# Side-chain requirements for a minibinder against an HD-GYP domain protein

A protein surface built mainly from helices, with hydrocarbon side chains lying beside charged ones, poses a double chemical problem. A binder must shield the nonpolar groups from water while leaving each charge either solvated or paired. The site examined here was of this kind, on an HD-GYP domain-containing protein from Deinococcus sp. 14RED07.

Target sequence, possibly a single domain of the protein: SGGQSPVVVLAAEIALTHHERWDGQGYPQGLMGQEIPISGRIAAVADVLDALTSERPYKRAWMLPDALTEIHAQAGKQFDPQVVETLDHYLSRSCFEAGPRTISTDREKLG

Starting sequence of the 79-residue helical minibinder: MSAEVLEFLIPNIFHLIGIRRFAKYPPESYEEMMRALDRNEEEVKKLIKDEEIRRMMLETIREMKELVRKIYEAYLRRQ

In silico complex, binder last:
Amino acid sequence: SGGQSPVVVLAAEIALTHHERWDGQGYPQGLMGQEIPISGRIAAVADVLDALTSERPYKRAWMLPDALTEIHAQAGKQFDPQVVETLDHYLSRSCFEAGPRTISTDREKLG
Amino acid sequence: MSAEVLEFLIPNIFHLIGIRRFAKYPPESYEEMMRALDRNEEEVKKLIKDEEIRRMMLETIREMKELVRKIYEAYLRRQ
């Protein structure tokens, strides 16, 4: 945009909303369902997937299928079900990767 | 939101989350991040037919590449 770059605007929206939960039990505003901007709904999934699959000094990284199983278990609760369903689609496609090595892109694991 | 718009946003949001991690650990993921962004840029050119959406996606990817480059350059200056 003329006043702000698209990346900065997107990052700000994510920062404000990515801790909201689809079921309304999140924070800071307690937004529910579609009240959460779509960028926040996607970032919630991406942030958790990143956290689960990342190696940490006191936390073992999960294999991607195990992380996805957990994310699917939270569909309709923490996460927007449509985002979770579409994530499976995107992770199976060769043209859109989920980012650097923090998330396995092994298609054999995604089905 | 339409499925088409959602399919457009998901990879961009994932890349943005990945840039946050890149900011913490620049040397391990710089080449991988740039290759992923380059590939996504090329696929957007081929696959996204709507001119307005395609332009928006390409602008965003190019800005993410510039941000990654700036982060890496700053990392190198501190070494």
């Amino acid at each position: 945009s003329g006043g702000q770059s698209p990346v900065v605007v997107l990052a700000a929206e994510i920062a404000l909303t990515h801790h909201e939960r689809w079921d309304g039990q999140g924070y800071p505003q307690g937004l529910m369902g579609q009240e959460i901007p779509i960028s926040g709904r996607i970032a919630a999934v991406a942030d958790v997937l990143d956290a689960l699959t990342s190696e940490r000094p006191y936390k073992r990284a999960w294999m991607l299928p195990d992380a996805l199983t957990e994310i699917h278990a939270q569909a309709g609760k923490q996460f927007d079900p449509q985002v979770v369903e579409t994530l499976d689609h995107y992770l199976s496609r060769s043209c859109f990767e989920a980012g650097p090595r923090t998330i396995s892109t092994d298609r054999e694991k995604l089905g | 939101m339409s499925a088409e718009v959602l399919e457009f946003l998901i990879p961009n949001i994932f890349h943005l989350i990945g840039i946050r991690r890149f900011a913490k650990y620049p040397p391990e993921s710089y080449e991988e991040m740039m290759r992923a962004l380059d590939r996504n840029e090329e696929e957007v050119k081929k696959l996204i037919k709507d001119e307005e959406i395609r332009r928006m996606m390409l602008e965003t990817i190019r800005e993410m590449k510039e941000l990654v480059r700036k982060i890496y350059e700053a990392y190198l200056r501190r070494q």

Structures and outcomes alike were computed rather than measured, with each mutation's effect inferred from the modelled complex. Every mutant was made from the best design so far and compared with it. The starting design could not be placed on the target with confidence.

## 1. E63Y

The mutation E63Y, in binder helix 3, was computed to be unfavorable. It exchanged a carboxylate for a bulky phenol, but neither design had a reliable pose, so no particular contact could be blamed.

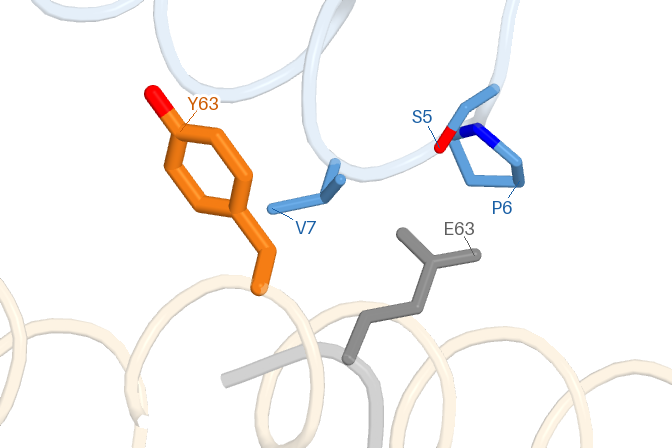
E63Y near target Ser5, Pro6 and Val7, with the old side chain gray, the new one orange and target residues blue. Here and below, any dashes link polar atoms that lie close in one sampled model; the discussion ignores those that don't recur across predictions.

## 2. I10E

Computed binding went down with I10E, in binder helix 1. A branched hydrocarbon became a charged group that is costly to bury, although the pose remained too uncertain to show whether burial was involved.

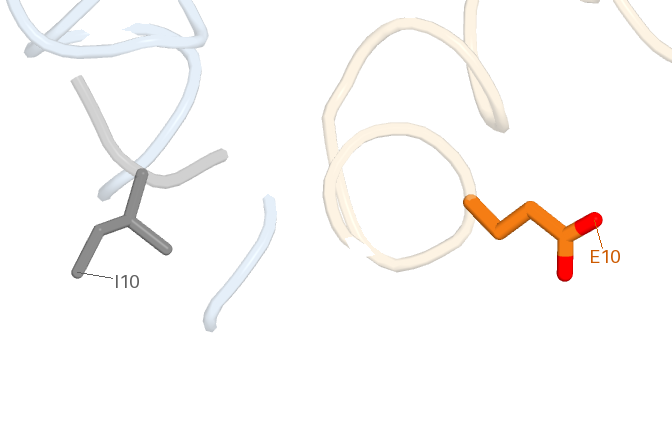
I10E, with the old binder laid onto the new pose and no target residue close enough to draw.

## 3. I10N

I10N was predicted to weaken binding, and the complex stayed poorly defined. Because a neutral amide and an acid both fared worse than isoleucine, lost hydrophobic surface was a likelier common cause than charge.

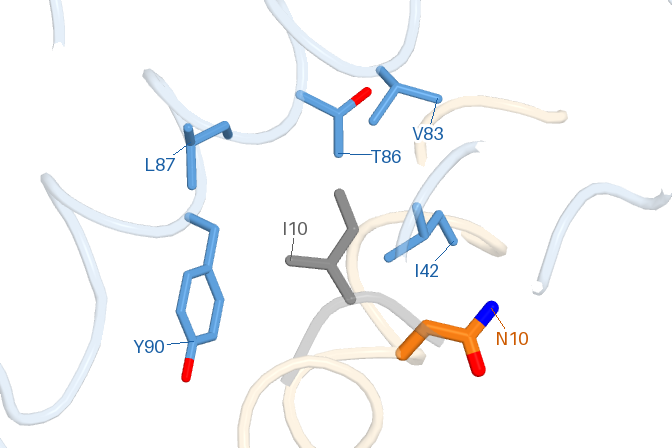
I10N with target Ile42, Val83, Thr86, Leu87 and Tyr90.

## 4. P11E

P11E, in binder helix 1, was predicted to be harmful. Glutamate restored the backbone amide hydrogen that proline lacks, which ordinarily benefits a helix, yet no dependable pose emerged.

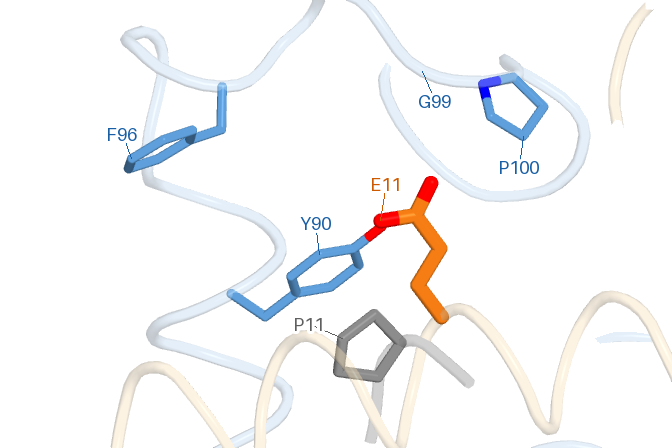
P11E beside target Tyr90, Phe96, Gly99 and Pro100.

## 5. I17Y and A36H

Together, I17Y in binder helix 1 and A36H in helix 2 were computed to be unfavorable. Both replaced aliphatic side chains with larger, more polar rings. The pose was still unresolved, and their effects could not be separated.

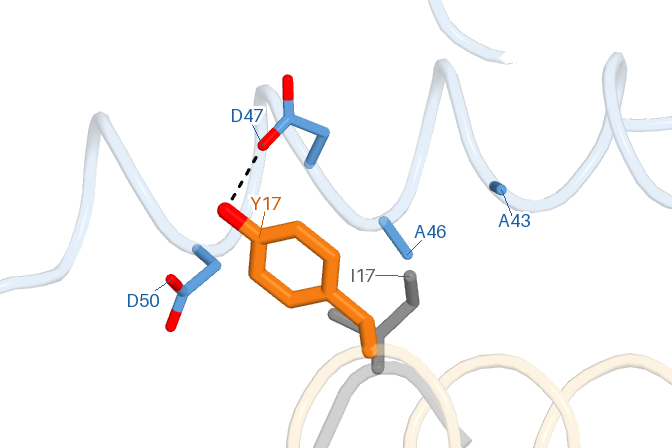
I17Y with target Ala43, Ala46, Asp47 and Asp50.

## 6. R21H

With R21H, in binder helix 1, computed binding fell. Histidine is shorter than arginine and mostly uncharged at neutral pH, so reach or charge may have mattered, but no trustworthy contacts were available to confirm this.

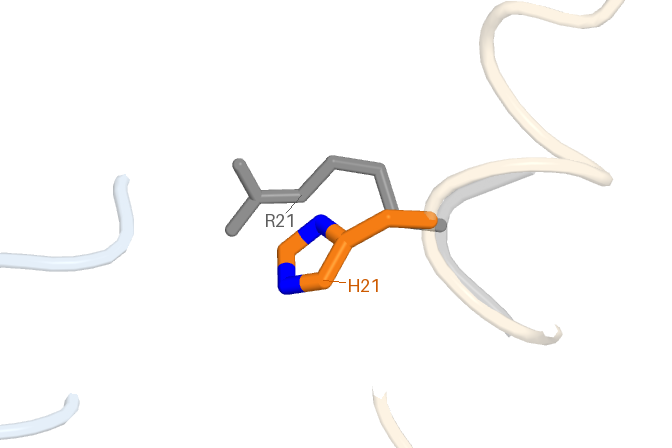
R21H, with the old binder laid onto the new pose and no target residue within drawing distance.

## 7. L6R and F8L

The pair L6R and F8L was predicted to weaken binding. Binder helix 1 gained a charge and lost an aromatic ring without settling on the target, and neither mutation could be singled out.

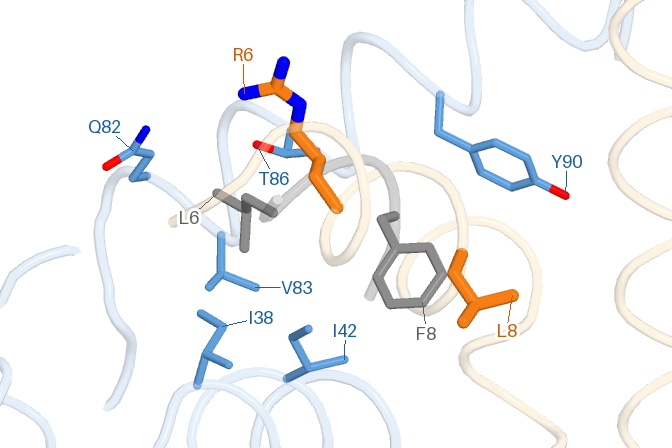
L6R and F8L with target Ile38, Ile42, Gln82, Val83, Thr86 and Tyr90.

## 8. E7V and M33A

Combining E7V with M33A was predicted to be harmful. Binder helix 1 lost an acid and helix 2 a long nonpolar side chain, but the uncertain placement left the cause unknown. The starting sequence remained the best design so far.

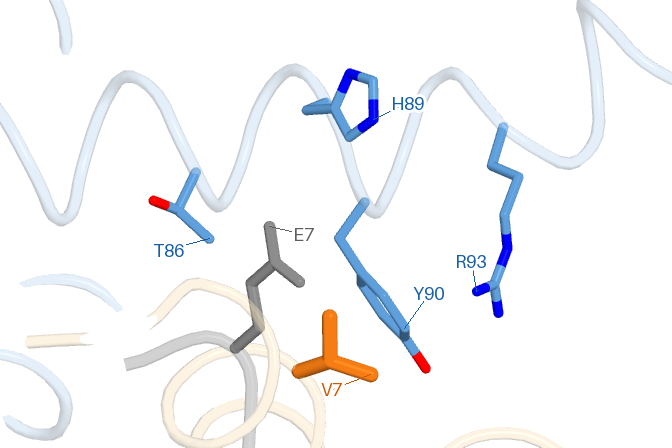
E7V near target Thr86, His89, Tyr90 and Arg93.

## 9. P11V

P11V was predicted to strengthen binding and was carried forward. The binder now adopted a well-defined pose, with its Val11 against target Tyr90, Phe96 and Glu97. Relief of a proline distortion in helix 1 could not be the whole explanation, since glutamate had also removed the proline. More plausibly, valine additionally offered a compact nonpolar surface suited to the target's aromatic rings.

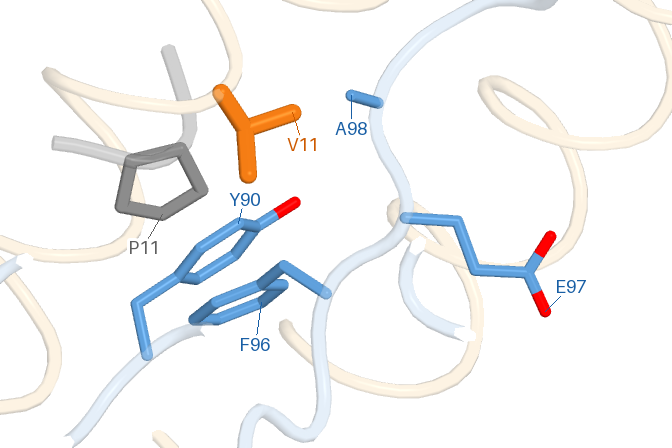
P11V with target Tyr90, Phe96, Glu97 and Ala98.

## 10. F14I

F14I, in binder helix 1, was computed to be unfavorable and was discarded. Binder Phe14 had rested against target Ala46, Leu49, Ala98, Thr102 and Ile103, with a backbone hydrogen bond to Thr102. With isoleucine, the pose became uncertain again. Hydrophobicity alone thus seemed insufficient, and the broad ring probably filled a space that a smaller, branched side chain could not.

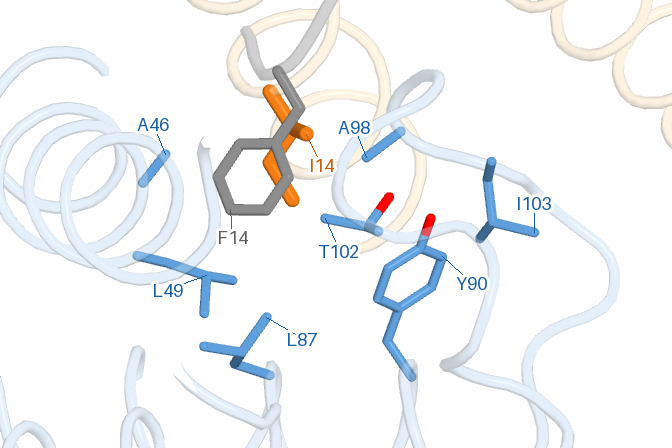
F14I among target Ala46, Leu49, Leu87, Tyr90, Ala98, Thr102 and Ile103.

## 11. F8Q and T60I

Computed binding went up with F8Q and T60I, and both were retained. In binder helix 1, Phe8 had lain against target Phe96, whereas Gln8 only grazed target Arg93. In helix 3, Thr60 had scarcely reached target Pro6 and Val7, whereas Ile60 packed against both and against target Leu10.

The pose also shifted. Binder Phe14 gained target Ile42 and Pro100, and binder Ile17 moved from target Ala46 to Ala43, while binder Val11 and His15 lost target Phe96 and Ala98, respectively. Isoleucine plausibly suited its nonpolar patch better than threonine did, but neither mutation was tested alone.

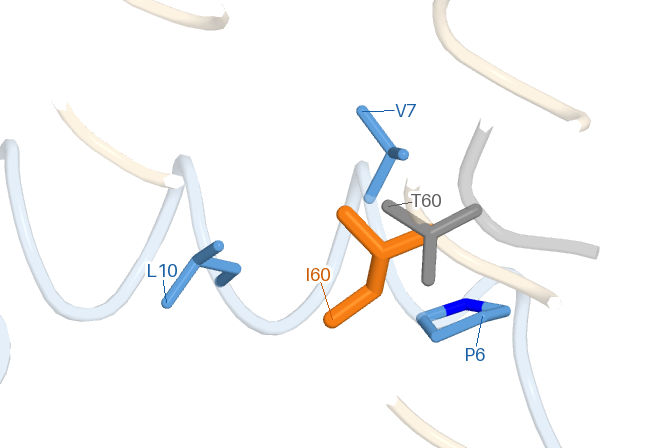
T60I beside target Pro6, Val7 and Leu10.

## 12. I10F and E63K

The double mutant carrying I10F and E63K was predicted to weaken binding greatly and was dropped. Binder Ile10 had contacted target Ile42 and Thr86. Binder Glu63 had lain along target Ser5, Pro6 and Val7, hydrogen bonding to Ser5 and the Val7 backbone. The mutant could no longer be placed reliably. Phenylalanine may have crowded the interface, and lysine cannot accept hydrogen bonds as a carboxylate does, so either or both could have been responsible.

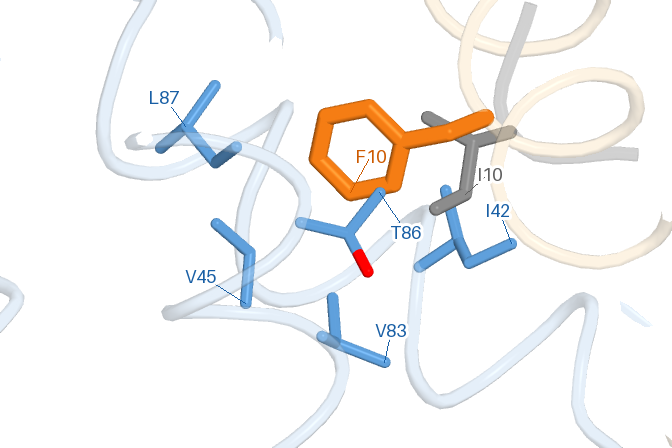
I10F among target Ile42, Val45, Val83, Thr86 and Leu87.

## 13. G18L

G18L, in binder helix 1, was computed to be strongly unfavorable, and glycine was kept. Binder Gly18 had made no persistent target contact, yet leucine abolished the defined pose. The position lay about one turn from binder Phe14, on the same helical face, where a large side chain may have prevented close approach.

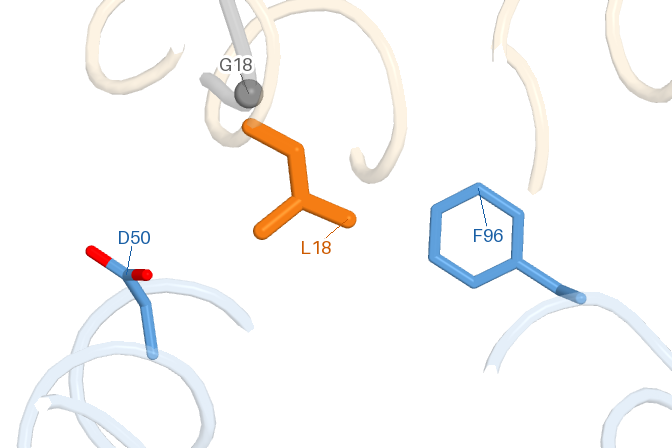
G18L near target Asp50 and Phe96.

## 14. A36S

A36S, in binder helix 2, was predicted to be helpful and joined the best design so far. Neither alanine nor the more polar serine touched the target consistently, and elsewhere binder Phe14 lost its contact with target Pro100. The contacts did not explain the gain.

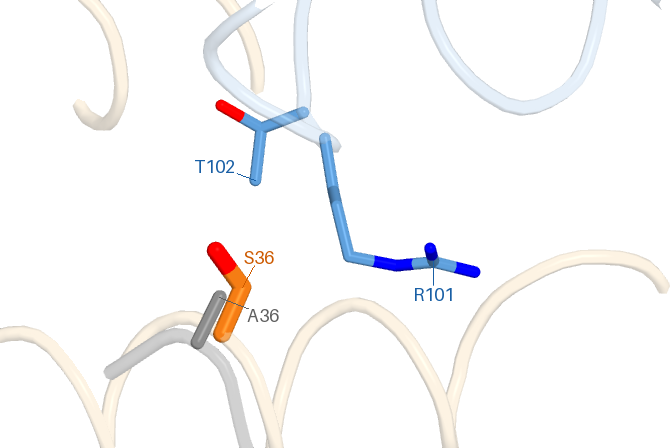
A36S with target Arg101 and Thr102.

## 15. G18L with Ser36 present

When G18L was repeated on the Ser36 design, computed binding dropped sharply, and the mutant was rejected. Once more, replacing a glycine that had no lasting contact left the pose undefined. The repetition supported the inference that this position had little room to spare.

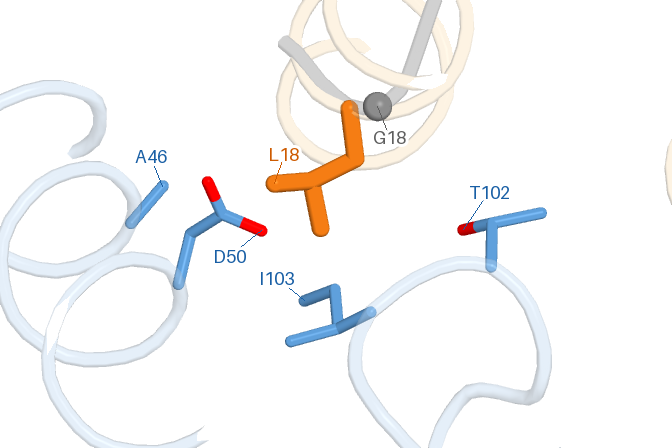
The G18L mutant laid onto the earlier design's pose, with target Ala46, Asp50, Thr102 and Ile103.

## 16. R21Y

R21Y was predicted to be harmful and was not kept. Binder Arg21 had formed a salt bridge with target Asp50, hydrogen bonded to target Ser54 and the Ile103 backbone, and leaned against Ile103. Tyrosine touched and hydrogen bonded to Asp50 alone, and a new salt bridge between binder Arg39 and target Glu97 did not compensate. Together with the histidine result, this suggested a preference for a long, positively charged side chain.

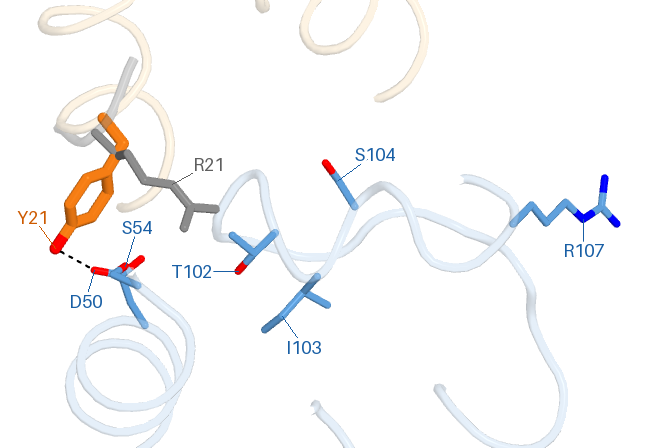
R21Y with target Asp50, Ser54, Thr102, Ile103, Ser104 and Arg107.

## 17. N12I

N12I, in binder helix 1, was computed to be favorable and was adopted. Binder Asn12 had lacked a steady partner on the target, and Ile12 merely brushed target Leu10. Elsewhere, binder Met1 gained contact with target Ile38, and binder Ile17 regained target Ala46. The benefit may therefore have come from better seating of the helix as much as from the marginal new contact.

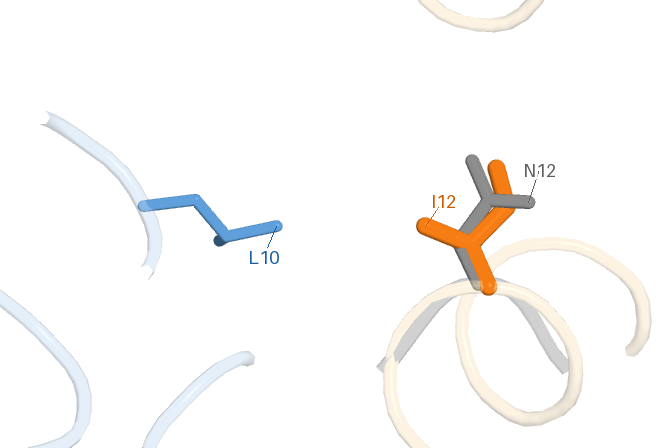
N12I beside target Leu10.

## 18. I10M

Computed binding went down with I10M, so isoleucine stayed. Binder Ile10 had fitted against target Ile42, Val83 and Thr86. Methionine kept Ile42 and Thr86 and reached target Leu87 and Tyr90, but gave up Val83, while binder Phe14 lost target Leu49. Its longer, flexible chain may have disturbed neighboring packing. A preference for a compact, branched hydrocarbon was consistent with every substitution tried here.

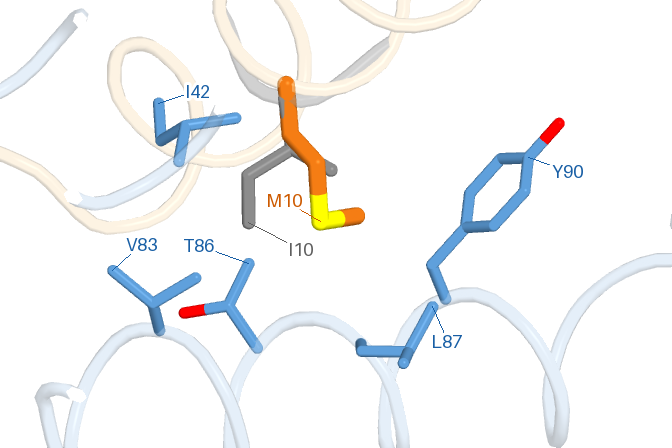
I10M among target Ile42, Val83, Thr86, Leu87 and Tyr90.

## The final design and the preferences of the site

The best design overall was mutant 17, which carried F8Q, P11V, N12I, A36S and T60I. Its predicted binding was far better than that of the starting design, and its interface was modelled with confidence.

Final sequence: MSAEVLEQLIVIIFHLIGIRRFAKYPPESYEEMMRSLDRNEEEVKKLIKDEEIRRMMLEIIREMKELVRKIYEAYLRRQ

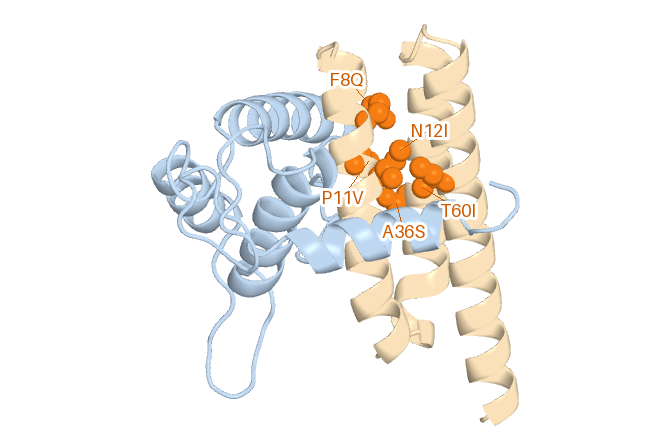
The whole final complex, with the target pale blue, the binder pale orange and side chains that differ from the start as orange spheres.

The predictions favored an interface carried by a nonpolar face of binder helix 1. Binder Leu6 and Leu9 covered target Ile38 and Ile42, while binder Ile13, Leu16 and Ile17 together spanned a patch including target Leu10, Ala11, Ile14, Ala43 and Ala46. Single mutations defined three preferences most clearly: isoleucine at binder position 10, against target Ile42, Val83 and Thr86; a small hydrophobe such as valine at 11, against target Tyr90; and an aromatic ring at 14, against target Ala46, Leu49 and Leu87. Binder Ile12 and Ser36 were also favored, for less evident reasons, whereas Gln8 and Ile60, the latter on target Pro6, were supported only as a pair.

Around this core, the modelled interface paired polar groups. Binder Arg20 and Arg21 formed salt bridges with target Asp47 and Asp50, respectively, binder Glu7 and Glu43 met target Arg93, and binder Glu63 hydrogen bonded to target Ser5 and the Val7 backbone. The predictions argued against polar or longer side chains at binder position 10, proline or glutamate at 11, loss of the ring at 14, and replacement of Arg21 or Glu63. They argued especially against bulk at position 18, where glycine appeared to leave room for the two proteins to meet.